User: My target is a GIY-YIG domain-containing protein. What site does my 85-residue minibinder face?

Target sequence: MTDKQKRKAALADYRERKVEQGIFALRCRTDDGVWVGRAQDLSKVSNRLFFTLRQDAHPHPRLQAAWNTHGAGSITFEVLEVLDPEELGLGLEREMKGRHADWVERLGAIRI

Starting binder: SPEPTFEELFLEFKRNAEVLAEPFLRAADAAKTTEQLVRLVGEAVRAGGGDKLAERLEDFAEEDPEEYLHLIAILKVMFREHLAQ

In silico complex, binder last:
């Protein structure tokens, strides 16, 4: 197998990787701000969030303001809960919404 | 790691904001469905001379419709700020 063929196969495997979905938080270490959201792909949402913050184009203005004021190193991403689609079945979307709301309340967070 | 297509598309739109901002926002605001959004935005980009950009954006919308909608949302933010100067 050539190096080109190995790279092509590795890219295909990456695209078929197992996707985790669940509830996440962003925390600002300097002012204790907390934002909680949900995602069907936790790794994609992390990448998109930090990219949009770097571009000064994030849709949630208080999160963007915290990033601009306190700097990139002050914002951390944390997975709060991973939901299992096989366990929850057809109830997955309802459970995601409920868990999202529960975490927002527990942490006194801003919903995103 | 970030998907190359999402970031590459955003940065290309940003580089061409002078030409694209107004027609993009007009197209995005007029659309009532995702299908209309893809069509109207593509037409606006092509009218600005961005045939390759429009083609790449349409491919992205087909491959990853959810990320396409996220991309449109952040482009709206960036272009509104651009026009507000």
């Amino acid at each position: 197998m050539t190096d080109k063929q190995k790279r092509k196969a590795a890219l295909a495997d990456y695209r078929e990787r197992k996707v985790e979905q669940g509830i996440f938080a962003l925390r600002c270490r300097t002012d204790d701000g907390v934002w909680v959201g949900r995602a069907q792909d936790l790794s994609k949402v992390s990448n998109r969030l930090f990219f949009t913050l770097r571009q000064d184009a994030h849709p949630h203005p208080r999160l963007q303001a915290a990033w601009n004021t306190h700097g990139a190193g002050s914002i951390t991403f944390e997975v709060l809960e991973v939901l299992d689609p096989e366990e929850l079945g057809l109830g997955l979307e309802r459970e995601m919404k409920g868990r999202h709301a529960d975490w927002v309340e527990r942490l006194g967070a801003i919903r995103i | 790691s970030p998907e190359p297509t999402f970031e590459e598309l955003f940065l290309e739109f940003k580089r061409n904001a002078e030409v694209l901002a107004e027609p993009f926002l007009r197209a995005a605001d007029a659309a009532k469905t995702t299908e209309q959004l893809v069509r109207l935005v593509g037409e606006a980009v092509r009218a600005g001379g961005g045939d390759k950009l429009a083609e790449r954006l349409e491919d992205f919308a087909e491959e990853d419709p959810e990320e396409y909608l996220h991309l449109i949302a952040i482009l709206k933010v960036m272009f509104r700020e651009h026009l507000a100067q």

Model: The site is mostly helix and loop, with basic side chains beside nonpolar ones. On binder helix 1, F6, E7, F10 and L11 surround target F51, and K14 hydrogen-bonds to target Q55. Binder D64 and E67 form salt bridges with target K44 and R48, respectively, while helix 4 continues past target T52, A57 and P59.

The structures are models, and every effect on binding comes from a computed interface score rather than an experiment. Each variant is made from and compared with the reference, the best design so far.

User: What does P2E do in the binder's N-terminal loop?

Model: It is predicted to be tolerated, ranking about level with the start. Proline has no stable target contact here, and glutamate only grazes target Y14, so neither seems to contribute much in this setting. The reference keeps P2.

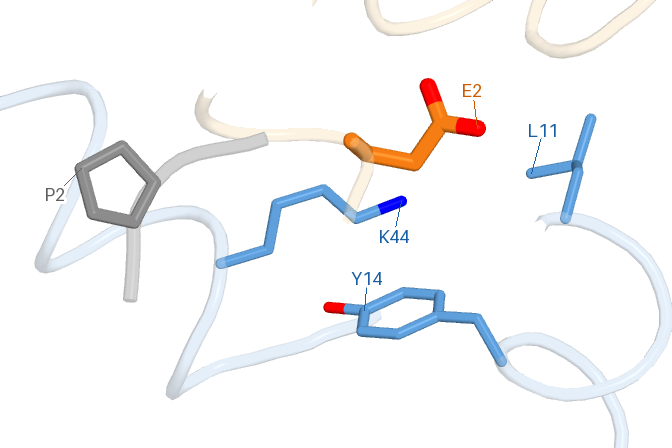
P2E near target L11, Y14 and K44, with the old binder laid onto the new pose, the old side chain gray, the new one orange and target residues blue. These views use one predicted model apiece and draw its polar contacts as dashes; the text follows the consensus of the predictions, so the two can differ.

User: What about K14E in helix 1 with E67R in helix 4?

Model: The predicted effect is strongly negative. Binder K14 normally hydrogen-bonds to target Q55, while E67 lies against target K44 and pairs with R48. The variant cannot be placed reliably, so its contacts are unknown. Arginine facing two basic residues may be repelled, but the two changes cannot be judged separately.

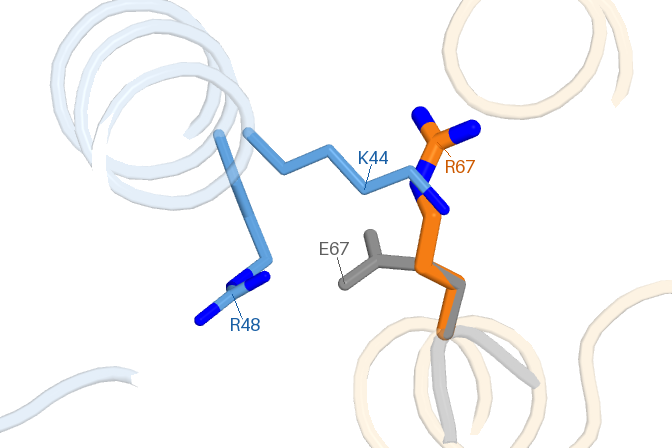
E67R beside target K44 and R48, with the variant laid onto the earlier design's pose.

User: How do E63Y in helix 3 and D64E in the following loop fare?

Model: They bring a large predicted gain and become the reference. Binder E63 has no lasting contact, whereas Y63 rests on target L11 and Y14. E64 keeps the salt bridge to target K44 and adds packing and a hydrogen bond with target Y14. Elsewhere, binder S1, E3 and E66 gain hydrogen bonds to target K44, R7 and Q40, respectively. The ring plausibly covers nonpolar surface while the longer acid reaches two partners, though this variant alone cannot divide the credit.

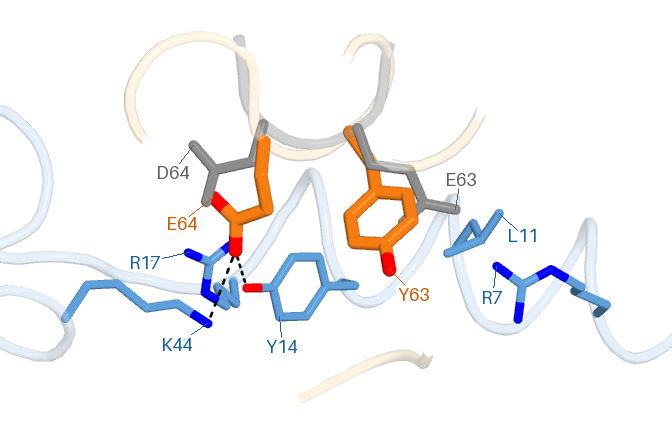
E63Y and D64E with target R7, L11, Y14, R17 and K44, the old binder laid onto the new pose.

User: And E81K, in helix 4?

Model: It is predicted to be advantageous and is carried forward. Glutamate makes no consistent contact, but lysine forms a salt bridge with target D56 and a hydrogen bond to its backbone. Binder E67 also regains contact with target K44. A positive charge appears to suit this acidic spot on an otherwise largely basic site.

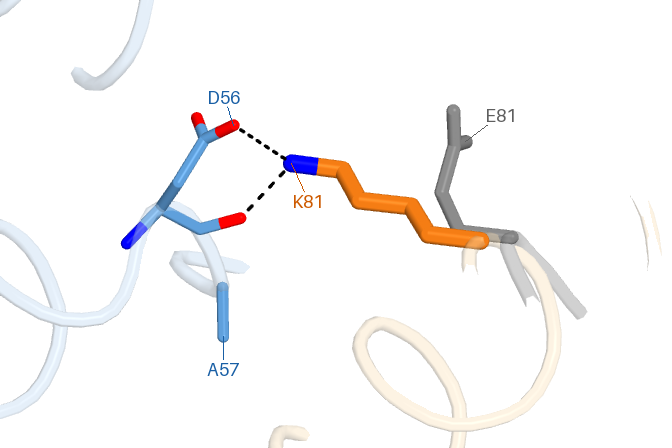
E81K with target D56 and A57.

User: What happens with Y63I?

Model: This variant is far inferior by the score. Isoleucine loses the tyrosine's contacts with target L11 and Y14, and neighboring binder E64 also lets go of Y14. Hydrophobicity alone seems insufficient, perhaps because a short, branched side chain lacks the ring's reach.

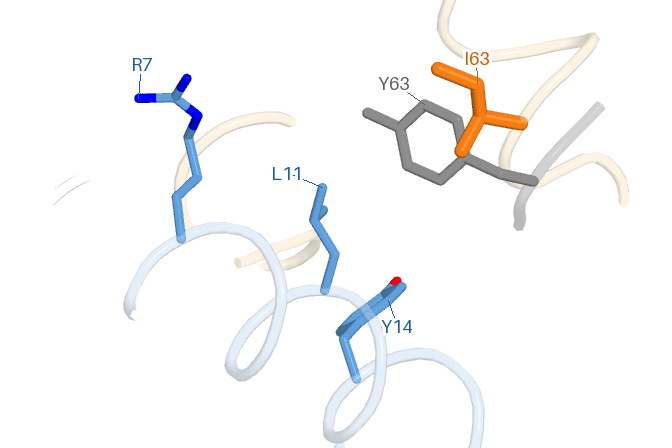
Y63I with target R7, L11 and Y14.

User: How about V77E, in helix 4?

Model: The predicted effect is negative. Valine touches target A57 and P59, while glutamate retains only A57. Placing a charge beside these nonpolar residues probably costs hydration without supplying a salt bridge in return.

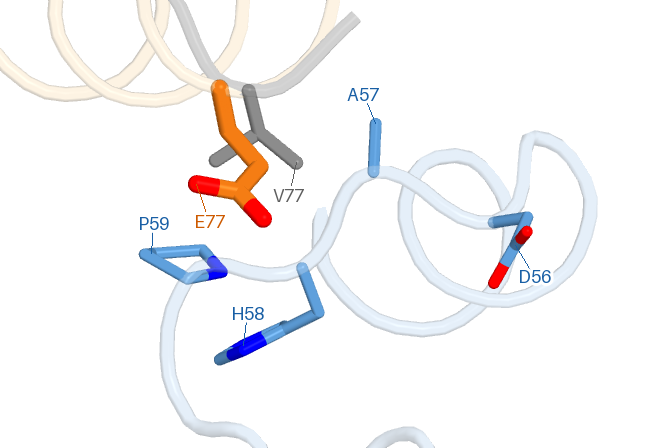
V77E beside target D56, A57, H58 and P59.

User: What does Y63D give?

Model: A predicted loss. Aspartate still touches target L11, forms salt bridges with target R7 and K8, and hydrogen-bonds through its backbone to target R15. However, both it and binder E64 lose contact with target Y14. The new charge pairs may offer partial compensation, which would explain a milder setback than with isoleucine.

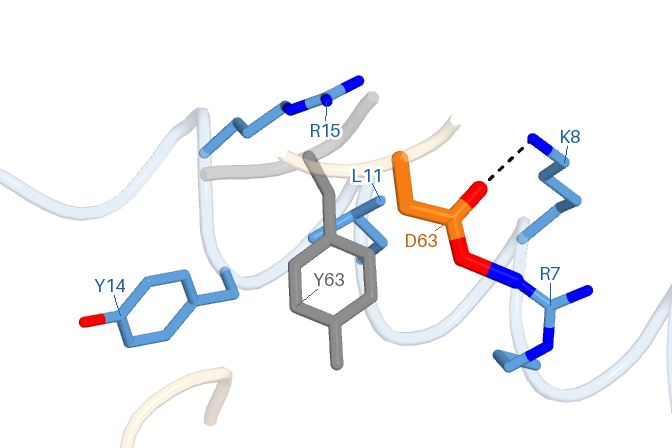
Y63D among target R7, K8, L11, Y14 and R15.

User: And H70L, in helix 4?

Model: It is predicted to be damaging. Both side chains lie against target R48, so that contact alone does not explain the result. Farther away, binder P2, E3 and E66 lose contacts with target L11, R7 and A39, respectively, which may reflect a shift in how the binder sits.

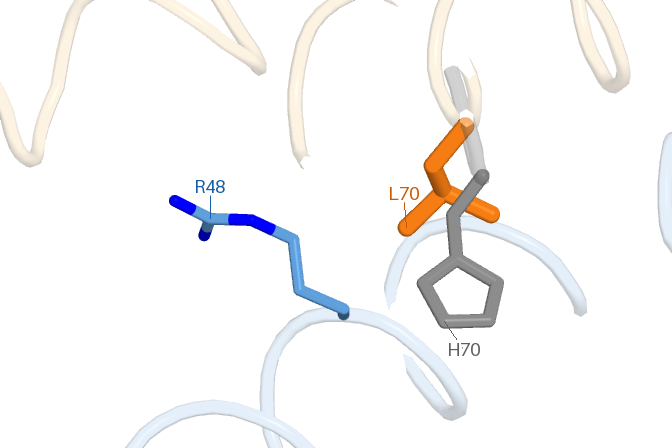
H70L next to target R48.

User: What if Y63V is combined with E64W?

Model: The pair produces a large predicted loss. Valine gives up the contacts with target L11 and Y14. Tryptophan merely brushes Y14, losing glutamate's hydrogen bond to it and the salt bridge to target K44. Added bulk apparently cannot replace those interactions, though each change's share is unknown.

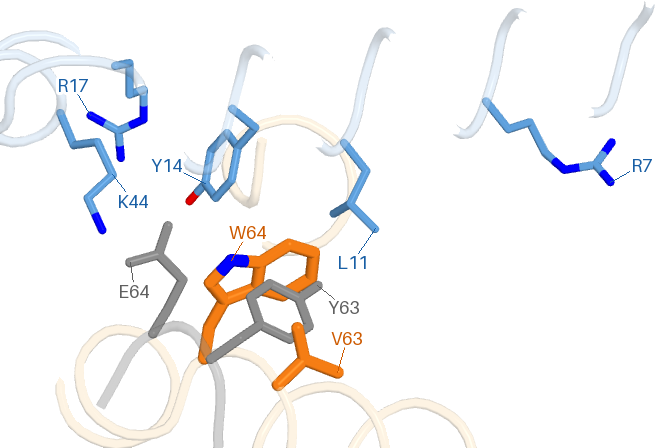
Y63V and E64W with target R7, L11, Y14, R17 and K44.

User: How does Y63S compare?

Model: By the score, it is far inferior to the reference. Serine holds neither target L11 nor Y14, and binder E64 loses its hydrogen bond to Y14. A hydroxyl on a short side chain seems a poor substitute for tyrosine's broad ring.

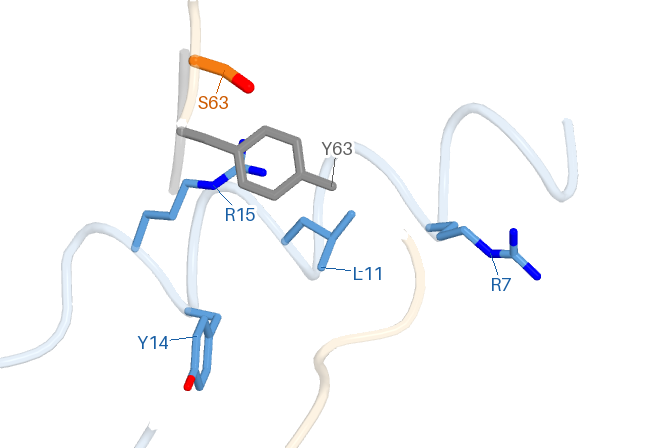
Y63S with target R7, L11, Y14 and R15.

User: What about E66D, early in helix 4?

Model: Its predicted effect is negative. Glutamate lies against target A39 and Q40 and hydrogen-bonds to the Q40 backbone, whereas aspartate keeps only the packing against Q40. The charge is unchanged, so the shorter reach is the likely cause.

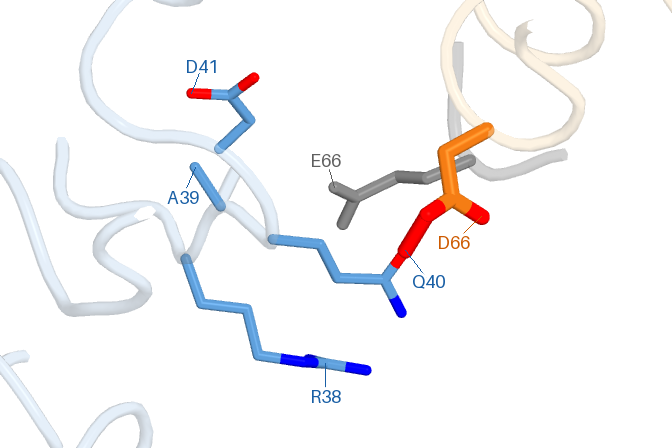
E66D beside target R38, A39, Q40 and D41.

User: What does F10M do in helix 1?

Model: It is predicted to be severely damaging. Phenylalanine spans target F51, Q55 and A57. Methionine misses A57, and binder F6 also loses contact with F51. The rigid ring may organize this cluster in a way that a flexible chain cannot.

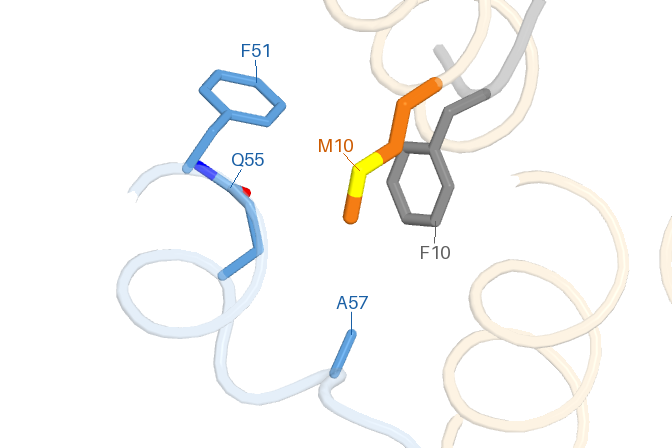
F10M with target F51, Q55 and A57.

User: And E64D, which restores the starting residue?

Model: That is a large predicted loss. Aspartate preserves the salt bridge with target K44 but loses both the hydrogen bond and the packing with target Y14. Because binder Y63 stays, this variant shows that E64 matters in its own right, probably because its extra methylene brings Y14 within reach.

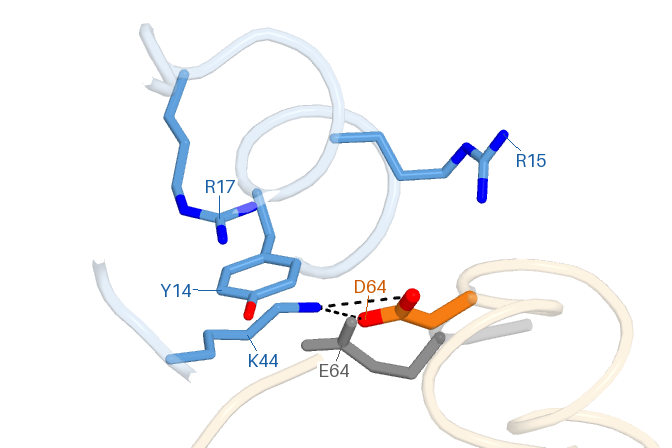
E64D with target Y14, R15, R17 and K44.

User: How does E7W fare in helix 1?

Model: The predicted effect is strongly negative. Binder E7 rests against target F51, but the tryptophan variant has no reliable placement on the target. Crowding is possible, although there are no dependable new contacts to confirm it.

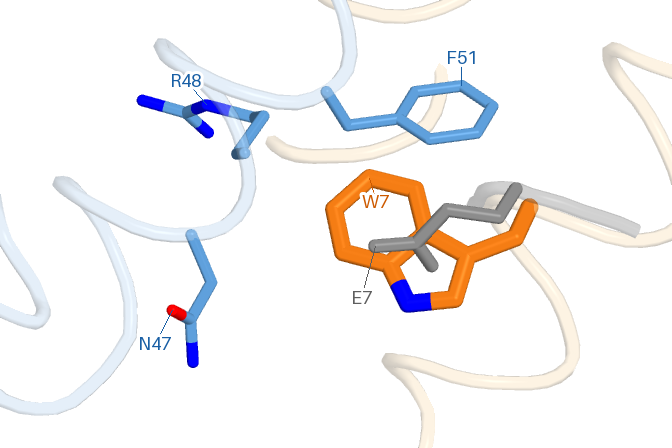
E7W near target N47, R48 and F51.

User: And E7W together with F10Y?

Model: This too is far inferior by the score. W7 touches target F51, and Y10 keeps phenylalanine's contacts with target F51, Q55 and A57, so the local contacts do not explain the drop. Binder P2 and E3 do lose their links to target L11 and R7. The effect of F10Y alone remains unknown.

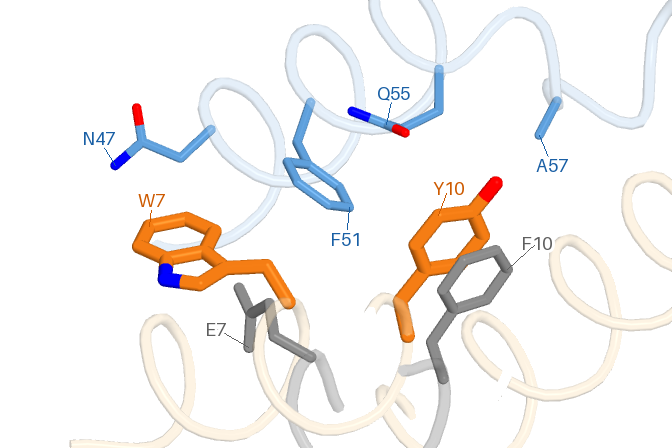
E7W and F10Y with target N47, F51, Q55 and A57.

User: What about F6W, on the same helix?

Model: It is predicted to be highly damaging. Either ring contacts target R48 and F51, but distant contacts rearrange: binder E62 picks up target R7 and L11, while binder P2, E3 and E66 each lose a contact. The larger ring may force a less favorable seating.

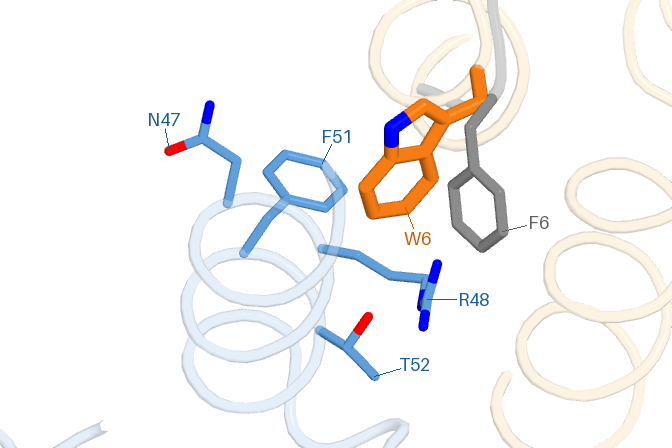
F6W among target N47, R48, F51 and T52.

User: What comes of E3D, in the N-terminal loop, with H70E?

Model: Together they give a predicted loss. Binder position 3 trades its backbone hydrogen bond to target R7 for contact with target K44 and a salt bridge to R48. Position 70 goes from lying against R48 to pairing with its charge. Meanwhile, binder P2 loses target L11 and Y14, and binder Y63 loses Y14. The added salt bridges seem not to repay the lost packing, though neither change can be singled out.

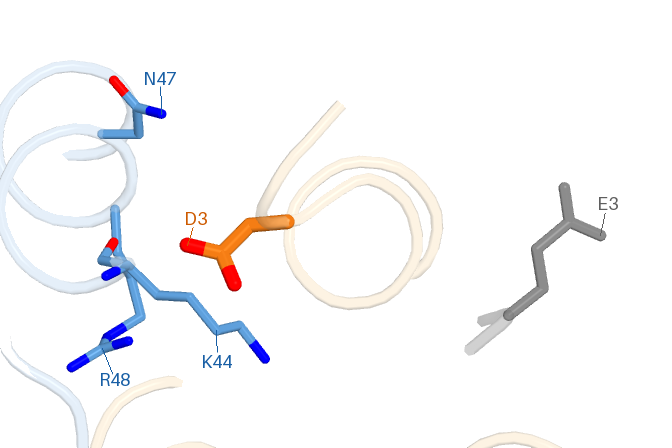
E3D near target K44, N47 and R48, with the old binder laid onto the new pose.

User: How does I74S do in helix 4?

Model: It is superior by the score and becomes the reference. Isoleucine contacts target T52, A57 and P59, whereas serine hydrogen-bonds to the A57 backbone. Binder F6 now reaches T52, and binder A73 takes over contact with P59 as V77 loses it. The small hydroxyl side chain plausibly satisfies a backbone group while other residues cover the vacated surface.

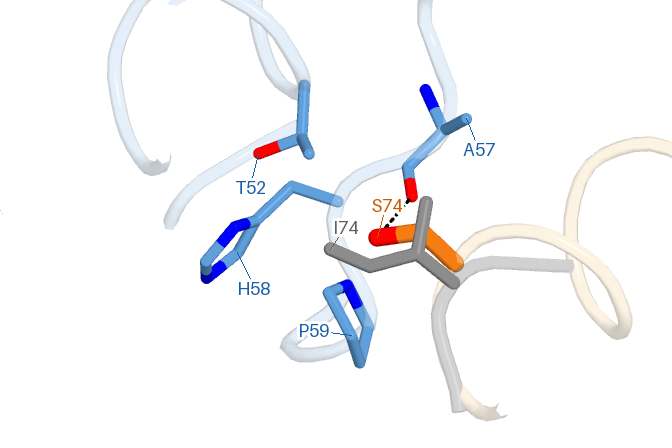
I74S with target T52, A57, H58 and P59.

User: And Y63K?

Model: The predicted effect is negative. Lysine makes no persistent contact in place of tyrosine's with target L11 and Y14. Binder P2 loses those same partners, and S1 loses its hydrogen bond to target K44. A flexible, positive side chain probably fits poorly on a patch flanked by arginines.

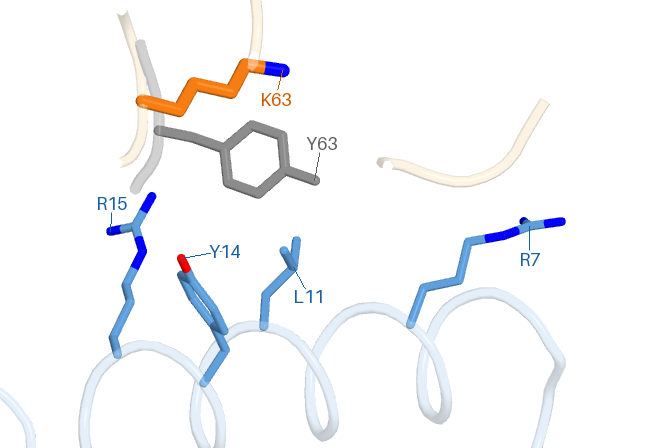
Y63K with target R7, L11, Y14 and R15.

User: Which design ranks highest overall?

Model: The one carrying E63Y, D64E, I74S and E81K. It is far superior to the start by the score, and its interface is predicted with confidence.

Its sequence: SPEPTFEELFLEFKRNAEVLAEPFLRAADAAKTTEQLVRLVGEAVRAGGGDKLAERLEDFAEYEPEEYLHLIASLKVMFRKHLAQ

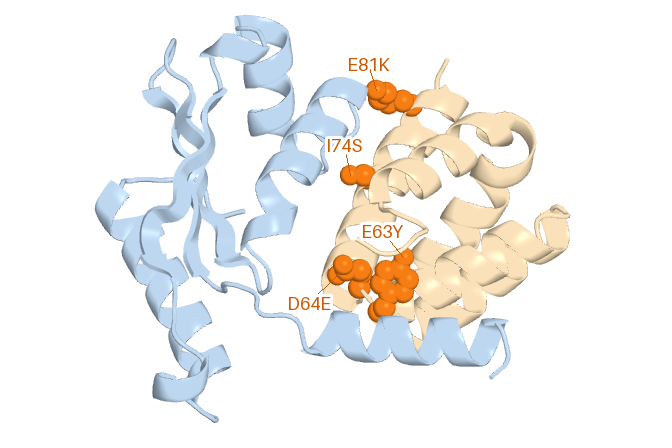
The whole final complex, with the target pale blue, the binder pale orange and side chains that differ from the start as orange spheres.

User: What does this target want from a binder?

Model: The predictions favor aromatic packing at two patches: binder F6 and F10 around target F51, and binder Y63 against target L11 and Y14. They also favor acids with enough reach, namely glutamate at 64 for target Y14 and K44, and at 66 for the target Q40 backbone. Along helix 4, they favor histidine at 70 beside target R48, serine at 74 for the target A57 backbone, nonpolar valine at 77, and lysine at 81 opposite target D56.

They argue against tryptophan at binder positions 6 or 7, replacing the rings at 10 or 63 with nonaromatic side chains, shortening the acids at 64 or 66, placing an acid at 77, and reversing the charges of K14 and E67 together. Extra salt bridges appear useful where they leave the aromatic packing intact.